# Fitting a helical minibinder to an archaeal ferritin-like protein

The starting design is a 72-residue minibinder with two main helices, and it has no reliably placed position on its target, a ferritin-like diiron domain-containing protein from Archaea. Structures and outcomes alike are computed rather than measured, so every binding verdict is a prediction from a modeled interface.

Target: MTNNNIIEKMNLALGWELRAINMYAHYSANVKGIHRLQLSPMFNTEMTESIEHADIVRKGIVQLGGIPVTERNVHQIIHTTNYKDMLNYSLETEAKAAEVYGELLEIIERSDEQDLYDSIEQIYLAELRSIEEIRLLVDD

Starting binder: NAFDPGMTLDEVFALREELRDKANRAVRRIKKLAKRAGDGDDADAVERSMREIRSEVRRRVRELLRAFRRSQ

Modelled complex:
């Protein structure tokens, strides 16, 4: 029963990571203008990080005896070519992911899953760094 | 090893790594001393001590990250 709560939260996190992969791939391809030179590679980097995070979370779910979700969550990815909109939507996505990982750490802390805790903590720290970097890009 | 509300995220990460490195060095020293002793009963006490060190560092890091989030 305790593992079911962890698995449920991990699947929520996985759903956000799968959505982030699609969103970042989309924005990388669609960003226009002078900012494309810097932002397209940045969005590709965020996509790659989300792939890595999804893999860690997926494997963790299997190790706990759960079934990882195979589809991203239902939150709509908003199409745009406006780079400021892309950055704000990216910031919102990273903030939601960080909230889920923060809550997950509190749940895992009450268990004996030390290796899982360490893995999720590393992801959480990466989310905090992404939020800070994107926030600096949004700020005029 | 105290959180400062003026810390940047980079400074928080550096403090976290410092705490982890210090803990890892302490654990390695304890393992080396226990290996010289060679006693199974001493080995159990050493394992408990290593778990306690790890647990204390995780508690400190968690409080550090919680304090950082509150300062946002």
């Amino acid at each position: 029963m305790t593992n079911n709560n962890i698995i449920e939260k991990m699947n929520l996190a996985l759903g956000w990571e799968l959505r982030a992969i699609n969103m970042y791939a989309h924005y990388s391809a669609n960003v226009k203008g002078i900012h494309r030179l810097q932002l397209s590679p940045m969005f590709n980097t965020e996509m790659t990080e989300s792939i890595e995070h999804a893999d860690i979370v997926r494997k963790g779910i299997v190790q706990l005896g759960g079934i990882p979700v195979t589809e991203r969550n239902v939150h709509q990815i908003i199409h745009t070519t406006n780079y400021k909109d892309m950055l704000n939507y990216s910031l919102e996505t990273e903030a939601k992911a960080a909230e889920v990982y923060g809550e997950l750490l509190e749940i895992i802390e009450r268990s004996d899953e030390q290796d899982l805790y360490d893995s999720i903590e590393q992801i959480y720290l990466a989310e905090l760094r992404s939020i800070e970097e994107i926030r600096l890009l949004v700020d005029d | 090893n105290a959180f400062d509300p003026g810390m940047t995220l980079d400074e928080v990460f550096a403090l976290r790594e410092e705490l982890r490195d210090k803990a890892n060095r302490a654990v390695r020293r304890i393992k080396k001393l226990a290996k010289r002793a060679g006693d199974g009963d001493d080995a159990d006490a050493v394992e408990r001590s290593m778990r306690e060190i790890r647990s204390e560092v995780r508690r400190r890091v968690r409080e550090l990250l919680r304090a950082f989030r509150r300062s946002q």

Each trial modifies the template, meaning the best design so far. Substitutions are always in the binder, and residues numbered above 72 belong to the target.

## The second helix

Trial 1: the modeled complex suggests that R58V+L65F loosens binding relative to the starting template. Both substitutions add hydrophobic character to helix 2, but neither design docks convincingly, so contacts cannot explain the loss.

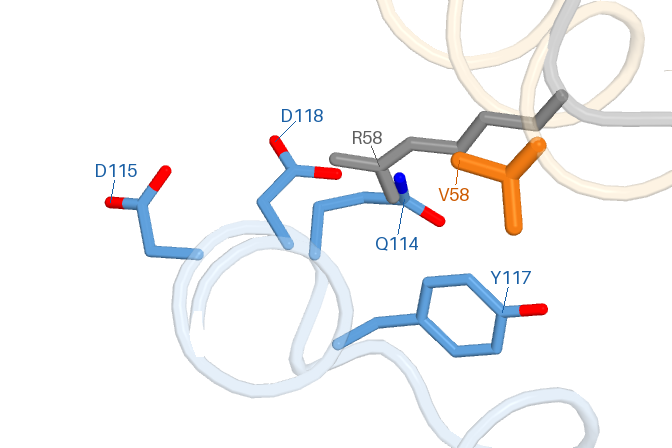
R58V near target Q114, Y117 and D118, with the old side chain gray, the new one orange and target residues blue. Here and below, any dashes link polar atoms that lie close in one sampled model; the discussion ignores those that don't recur across predictions.

Trial 2: the predicted outcome of V61R+R69L is a loss of binding. The pair effectively moves a positive charge two turns back along helix 2, and the binder's placement stays uncertain.

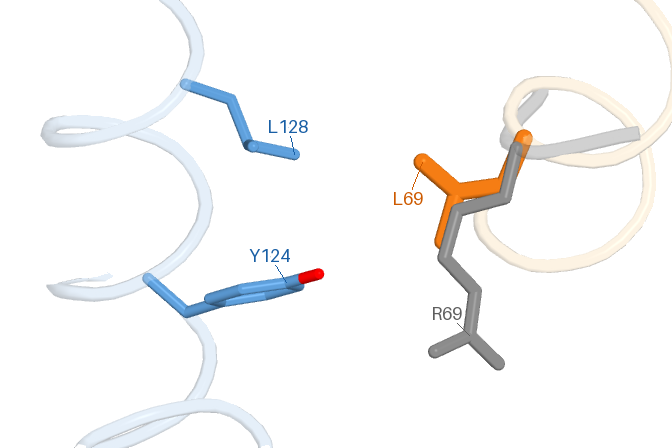
R69L near target Y124 and L128, with the old binder laid onto the new pose.

Trial 3: under R69Y, computed affinity goes down. An aromatic ring in place of this arginine is not enough to give the binder a defined seat.

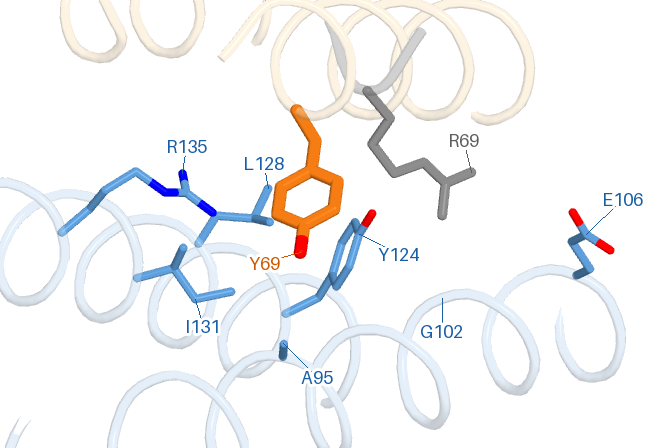
R69Y with target residues including Y124, L128 and I131.

Trial 4: against the template, R58L+R69H loses on predicted affinity. Removing these two arginines yields no trustworthy interface to interpret, and the starting design remains the template.

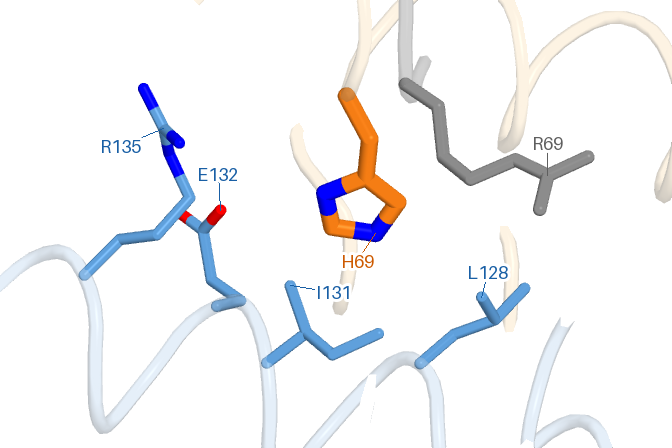
R69H near target L128, I131, E132 and R135, with the old binder laid onto the new pose.

Trial 5: for R51L+R69L, the computed verdict is beneficial, and the pair enters the template. The binder now has a defined pose, with L69 against target A98, E99 and L128, while L51 makes no lasting contact. Leucine plausibly suits this largely nonpolar patch. However, R69L also appeared in the losing V61R pair, so its partner matters and it cannot take sole credit.

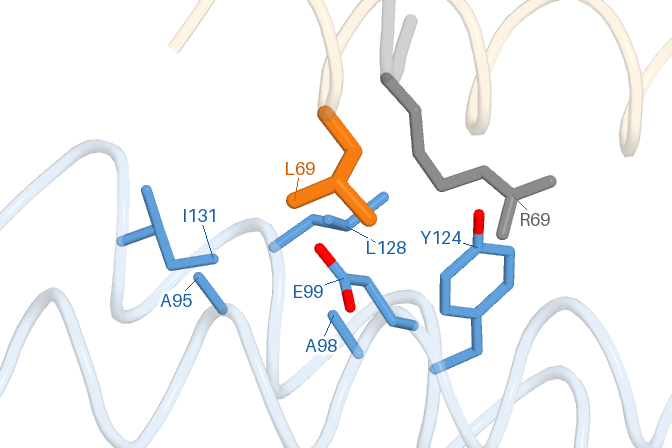
R69L near target A98, E99 and L128, with the old binder laid onto the new pose.

## The surface around target Y124 and L128

Trial 6: modeling suggests that L9D+F68H loosens binding greatly. In the template, L9 rests on target L125, L128 and R129, and F68 on L128 and E132. The variant no longer docks reliably, probably because charged or polar groups cover those leucines poorly, though the two substitutions cannot be separated.

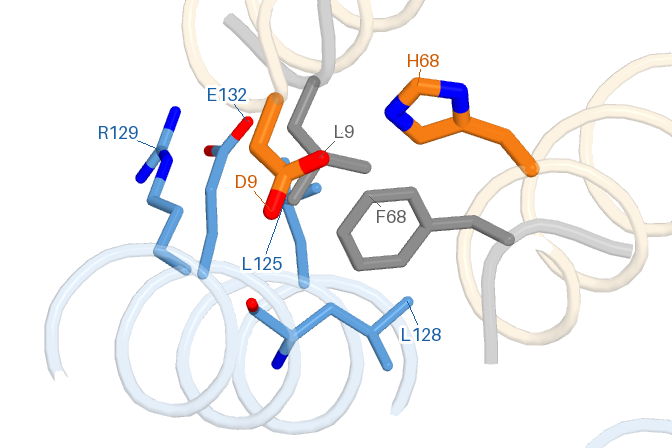
L9D+F68H laid onto the earlier pose, beside target L125, L128, R129 and E132.

Trial 7: the predicted outcome of R62L is a large improvement, and it is carried forward. R62 lay against target L105 and E106 and hydrogen-bonded to Y117. Leucine gives up that bond, keeps both packing partners and adds Y124. The likely lesson is that the space between L105 and Y124 prefers a compact hydrophobe to a charge. Contacts also adjust elsewhere: the backbone of binder L9 gains a hydrogen bond to target E132, while binder R20 loses its salt bridge to D118.

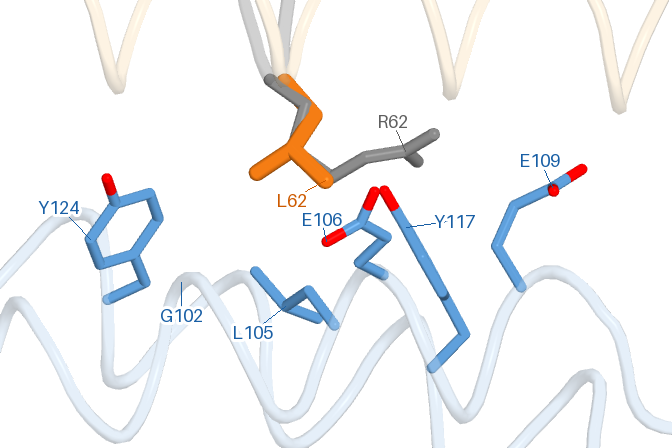
R62L among target L105, E106, Y117 and Y124.

## The rim and neighboring positions

Trial 8: under R66Q+L69M, expected affinity holds steady, and the template stays. The salt bridge from R66 to target E106 becomes a hydrogen bond, and methionine keeps A98 and L128 while letting go of E99. Each replacement seems to do enough of its predecessor's job.

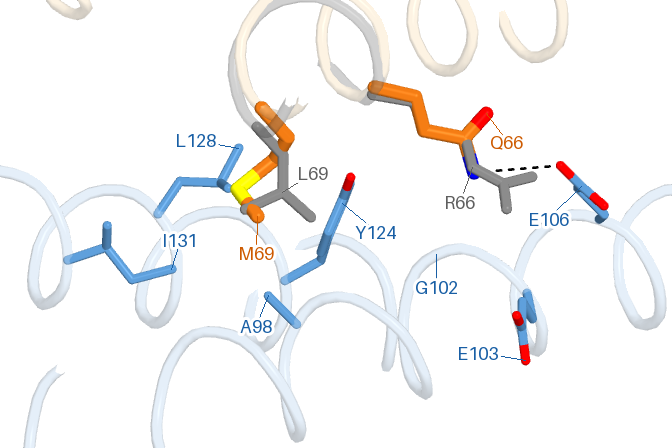
R66Q+L69M with target residues including A98, E106 and L128.

Trial 9: R54H ties with the template on predicted affinity and is not kept. The hydrogen bond from R54 to target Q114 disappears, and binder R58 settles against Q114 instead. That bond looks dispensable.

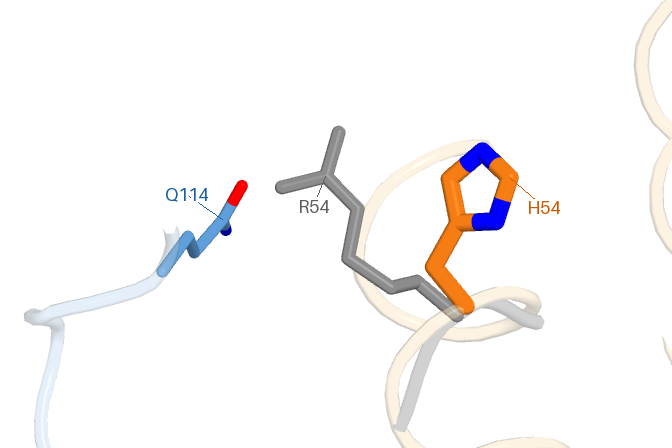
R54H beside target Q114.

Trial 10: the computed verdict on R16M is inconsequential, so R16 stays. Methionine still touches target L125 but cannot form the salt bridge to E121. Binder R20 picks up that bridge, which may explain the even result.

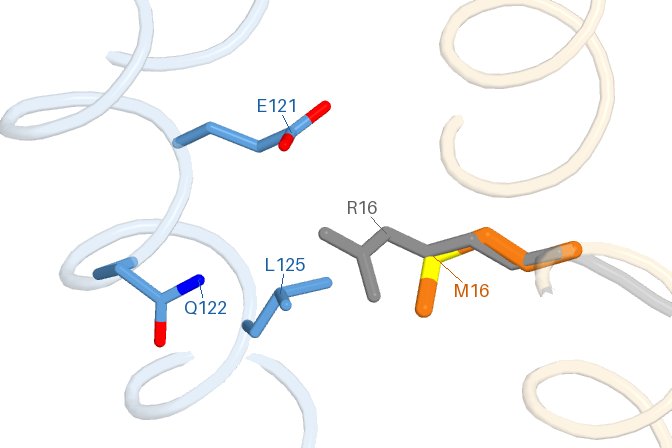
R16M near target E121, Q122 and L125.

Trial 11: the modeled complex suggests that R54Y+Q72I leaves binding about the same. Tyrosine finds no stable partner to replace target Q114. Isoleucine keeps the packing of Q72 on target I131 and R135 but drops its hydrogen bonds to R135. These peripheral bonds appear to matter little, and neither substitution is adopted.

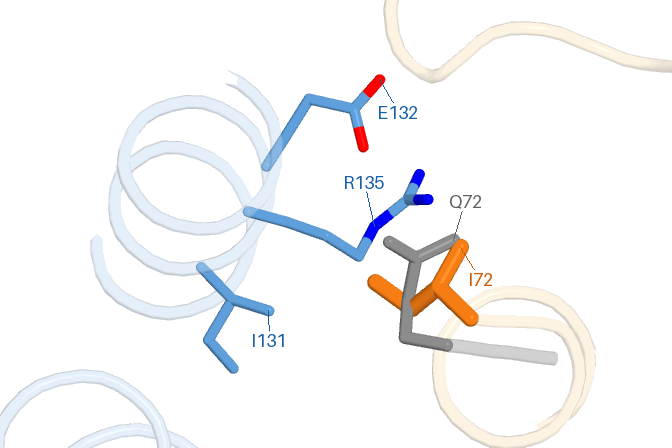
Q72I beside target I131, E132 and R135.

Trial 12: the predicted outcome of D10R+R66W is no real change, leaving the template as it is. Salt bridges from D10 to target R129 and from R66 to E106 are lost. Tryptophan spreads over target E99, G102 and E103 and hydrogen-bonds to E106, so gains and losses may cancel.

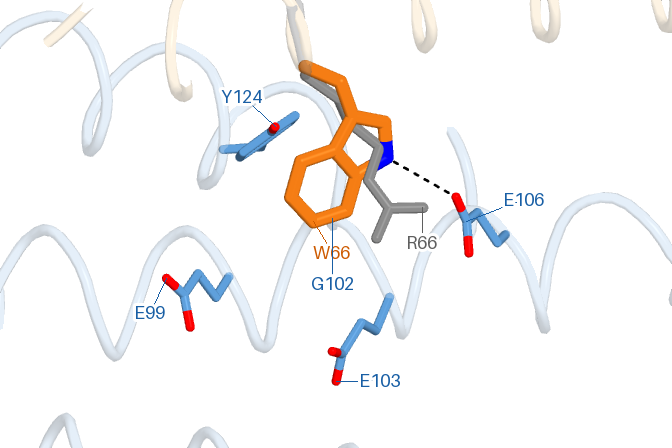
R66W with target E99, G102, E103 and E106.

## Along the helical faces

Trial 13: under R54L+L65S, computed affinity falls sharply. L65 spanned target Y124, L125 and L128, whereas serine reaches only Y124. Position 54 also loses its bond to target Q114, but that was tolerated with histidine and tyrosine. The likelier cause is a small polar residue leaving the hydrophobic center uncovered.

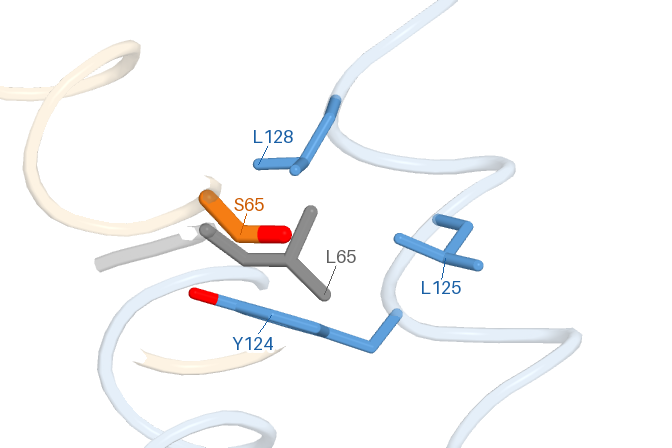
L65S facing target Y124, L125 and L128.

Trial 14: against the template, F13I+S55V wins on predicted affinity, and both substitutions are carried forward. Isoleucine sits on target L125 as phenylalanine did. Valine trades the hydrogen bond from S55 to target E109 for packing against E109 and R110, whose side chains offer nonpolar stems beneath their charged tips.

Nearby, binder E52 gains a salt bridge to R110, and R58 bonds to the backbone of target E109 and S111 in place of that of Q114. Binder R16 leaves L125, and R54 releases Q114. Better seating against this target loop could explain the gain, although neither substitution is tested alone.

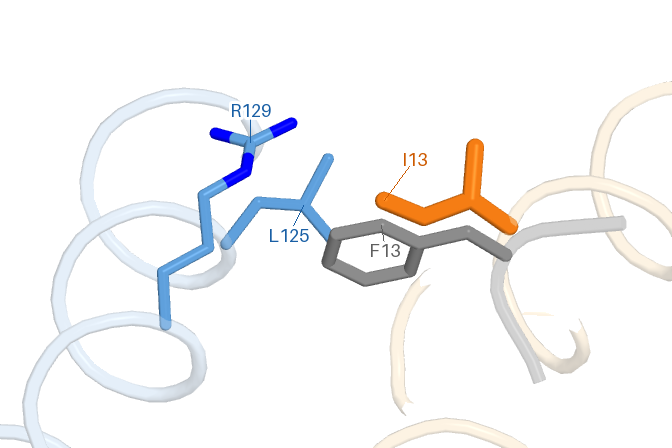
F13I near target L125 and R129.

Trial 15: L33A+E63Q comes out as inconsequential in the prediction and is set aside. Neither position engages the target consistently before or after, which fits the result.

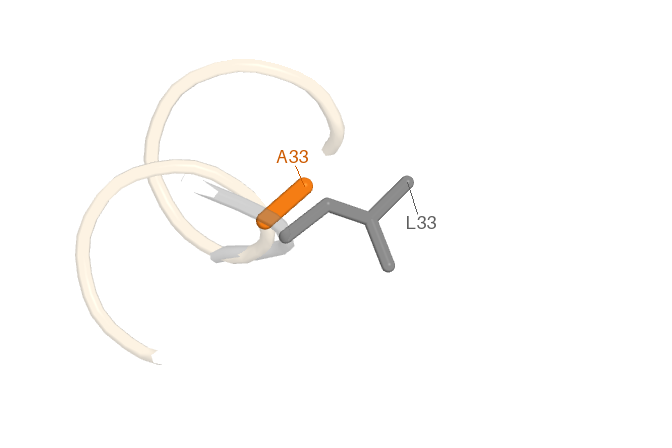
L33A, with no target residue close enough to be drawn.

Trial 16: modeling suggests that L65Y+R66Q does not appreciably change binding, so the template stands. Tyrosine preserves the contacts with target Y124, L125 and L128 and adds packing and a hydrogen bond to E121. Glutamine gives up target G102 and holds E106 by a hydrogen bond instead of a salt bridge. Position 65 apparently has room for a ring that still covers the same patch.

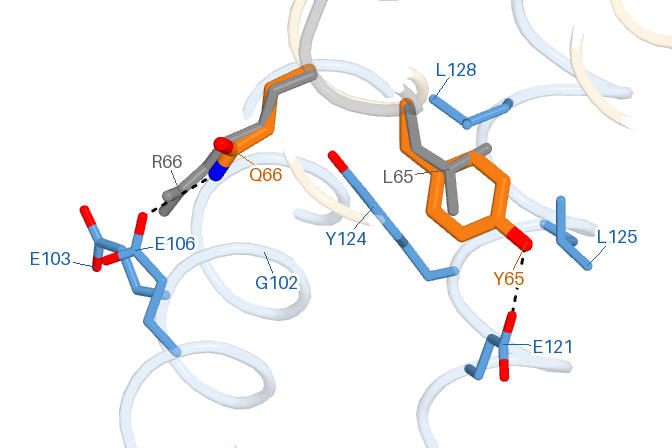
L65Y+R66Q with target E106, E121, Y124, L125 and L128.

Trial 17: the predicted outcome of L65F+F68Y is a loss. F65 retains all of leucine's partners and adds target E121. Y68 hydrogen-bonds to target E132 but abandons the packing of F68 on L128 and E132, and binder L69 slips off A98. Since a ring at 65 was tolerated in the previous trial, the hydroxyl at 68 is the stronger suspect, though this pair cannot prove it.

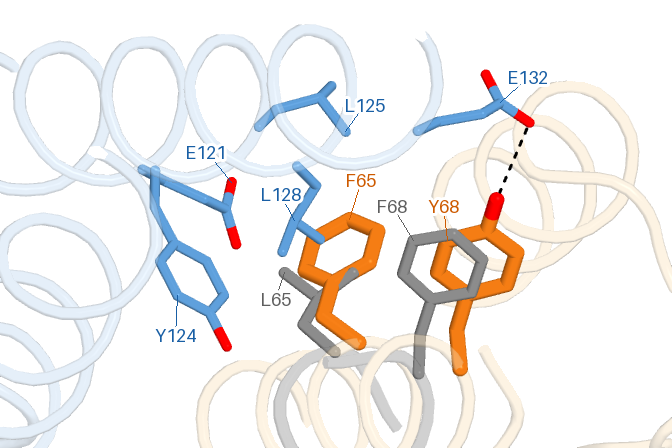
L65F+F68Y with target E121, Y124, L125, L128 and E132.

## The target loop and the far end of helix 2

Trial 18: under V55N+L65I, expected affinity drops steeply. The pose shifts, and asparagine leaves target E109 and R110, merely grazing Q114. Isoleucine touches target E121, Y124 and L125 but misses L128. The links from binder E52 to R110 and from R58 to S111 also break. Added polarity at 55 and branching close to the backbone at 65 could both contribute.

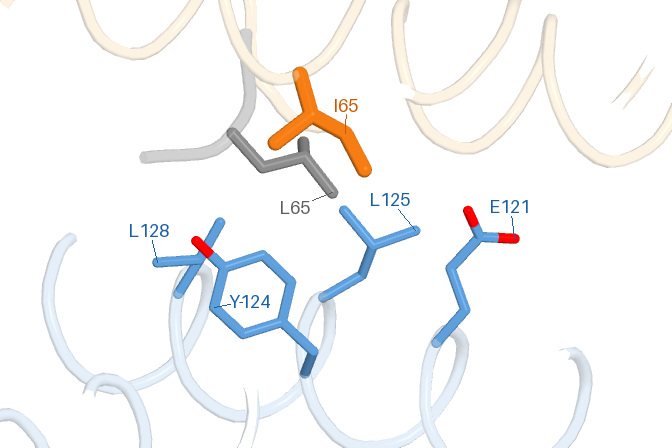
L65I near target E121, Y124, L125 and L128.

Trial 19: against the template, R58T+Q72D loses heavily on predicted affinity. R58 hydrogen-bonded to target Q114 and the backbone of E109 and S111 while lying against E109 and Y117, and Q72 held I131 and R135. The variant has no dependable placement. Threonine is probably too short to replace that arginine network, and position 72 tolerated isoleucine earlier, but a new negative charge near target E132 might also hurt.

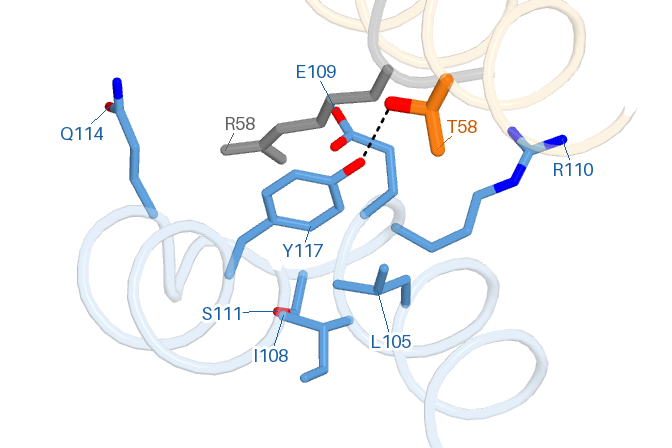
R58T with target residues including E109, S111, Q114 and Y117.

## The whole interface

The best design is the template from trial 14, carrying F13I+R51L+S55V+R62L+L69 on its two helices, where L69 replaces the starting R69. It has a confidently modeled interface and is predicted to bind far better than the start.

Final binder: NAFDPGMTLDEVIALREELRDKANRAVRRIKKLAKRAGDGDDADAVERSMLEIRVEVRRRVLELLRAFLRSQ

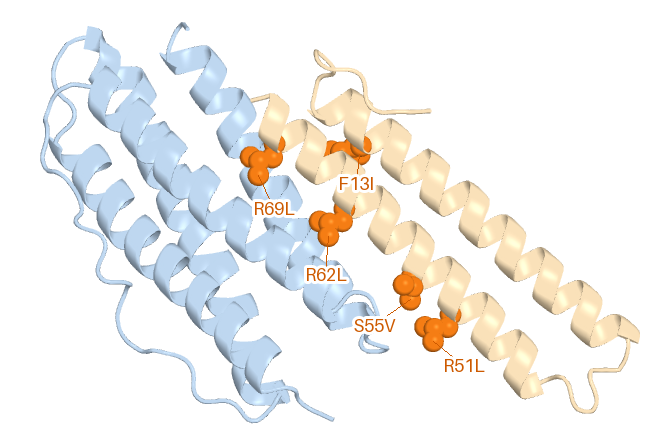
The final complex, with the target pale blue, the binder pale orange and side chains that differ from the start as orange spheres.

The predictions favor a continuous hydrophobic stripe on binder helix 2: L62 against target L105 and Y124, L65 across Y124, L125 and L128, F68 on L128, and L69 on A98 and L128. L9 and I13 extend it from helix 1. Leucine at 62 has the clearest support, because it is tested alone. In paired substitutions, tyrosine is tolerated at 65 and methionine at 69.

At the target loop, the favored arrangement is a small hydrophobe at binder position 55, an arginine at 58 that reaches the target backbone, and E52 paired with R110. Polar contacts from binder positions 10, 16, 54, 66 and 72 look more negotiable, although replacing them brings no predicted gain.

The predictions argue against charged or polar replacements at 9 and 68, a side chain at 65 that falls short of target L128, asparagine at 55 and a short residue at 58. These warnings all come from paired substitutions, so the share of each is inferred. Together they favor keeping the target's leucine patch covered and its loop held.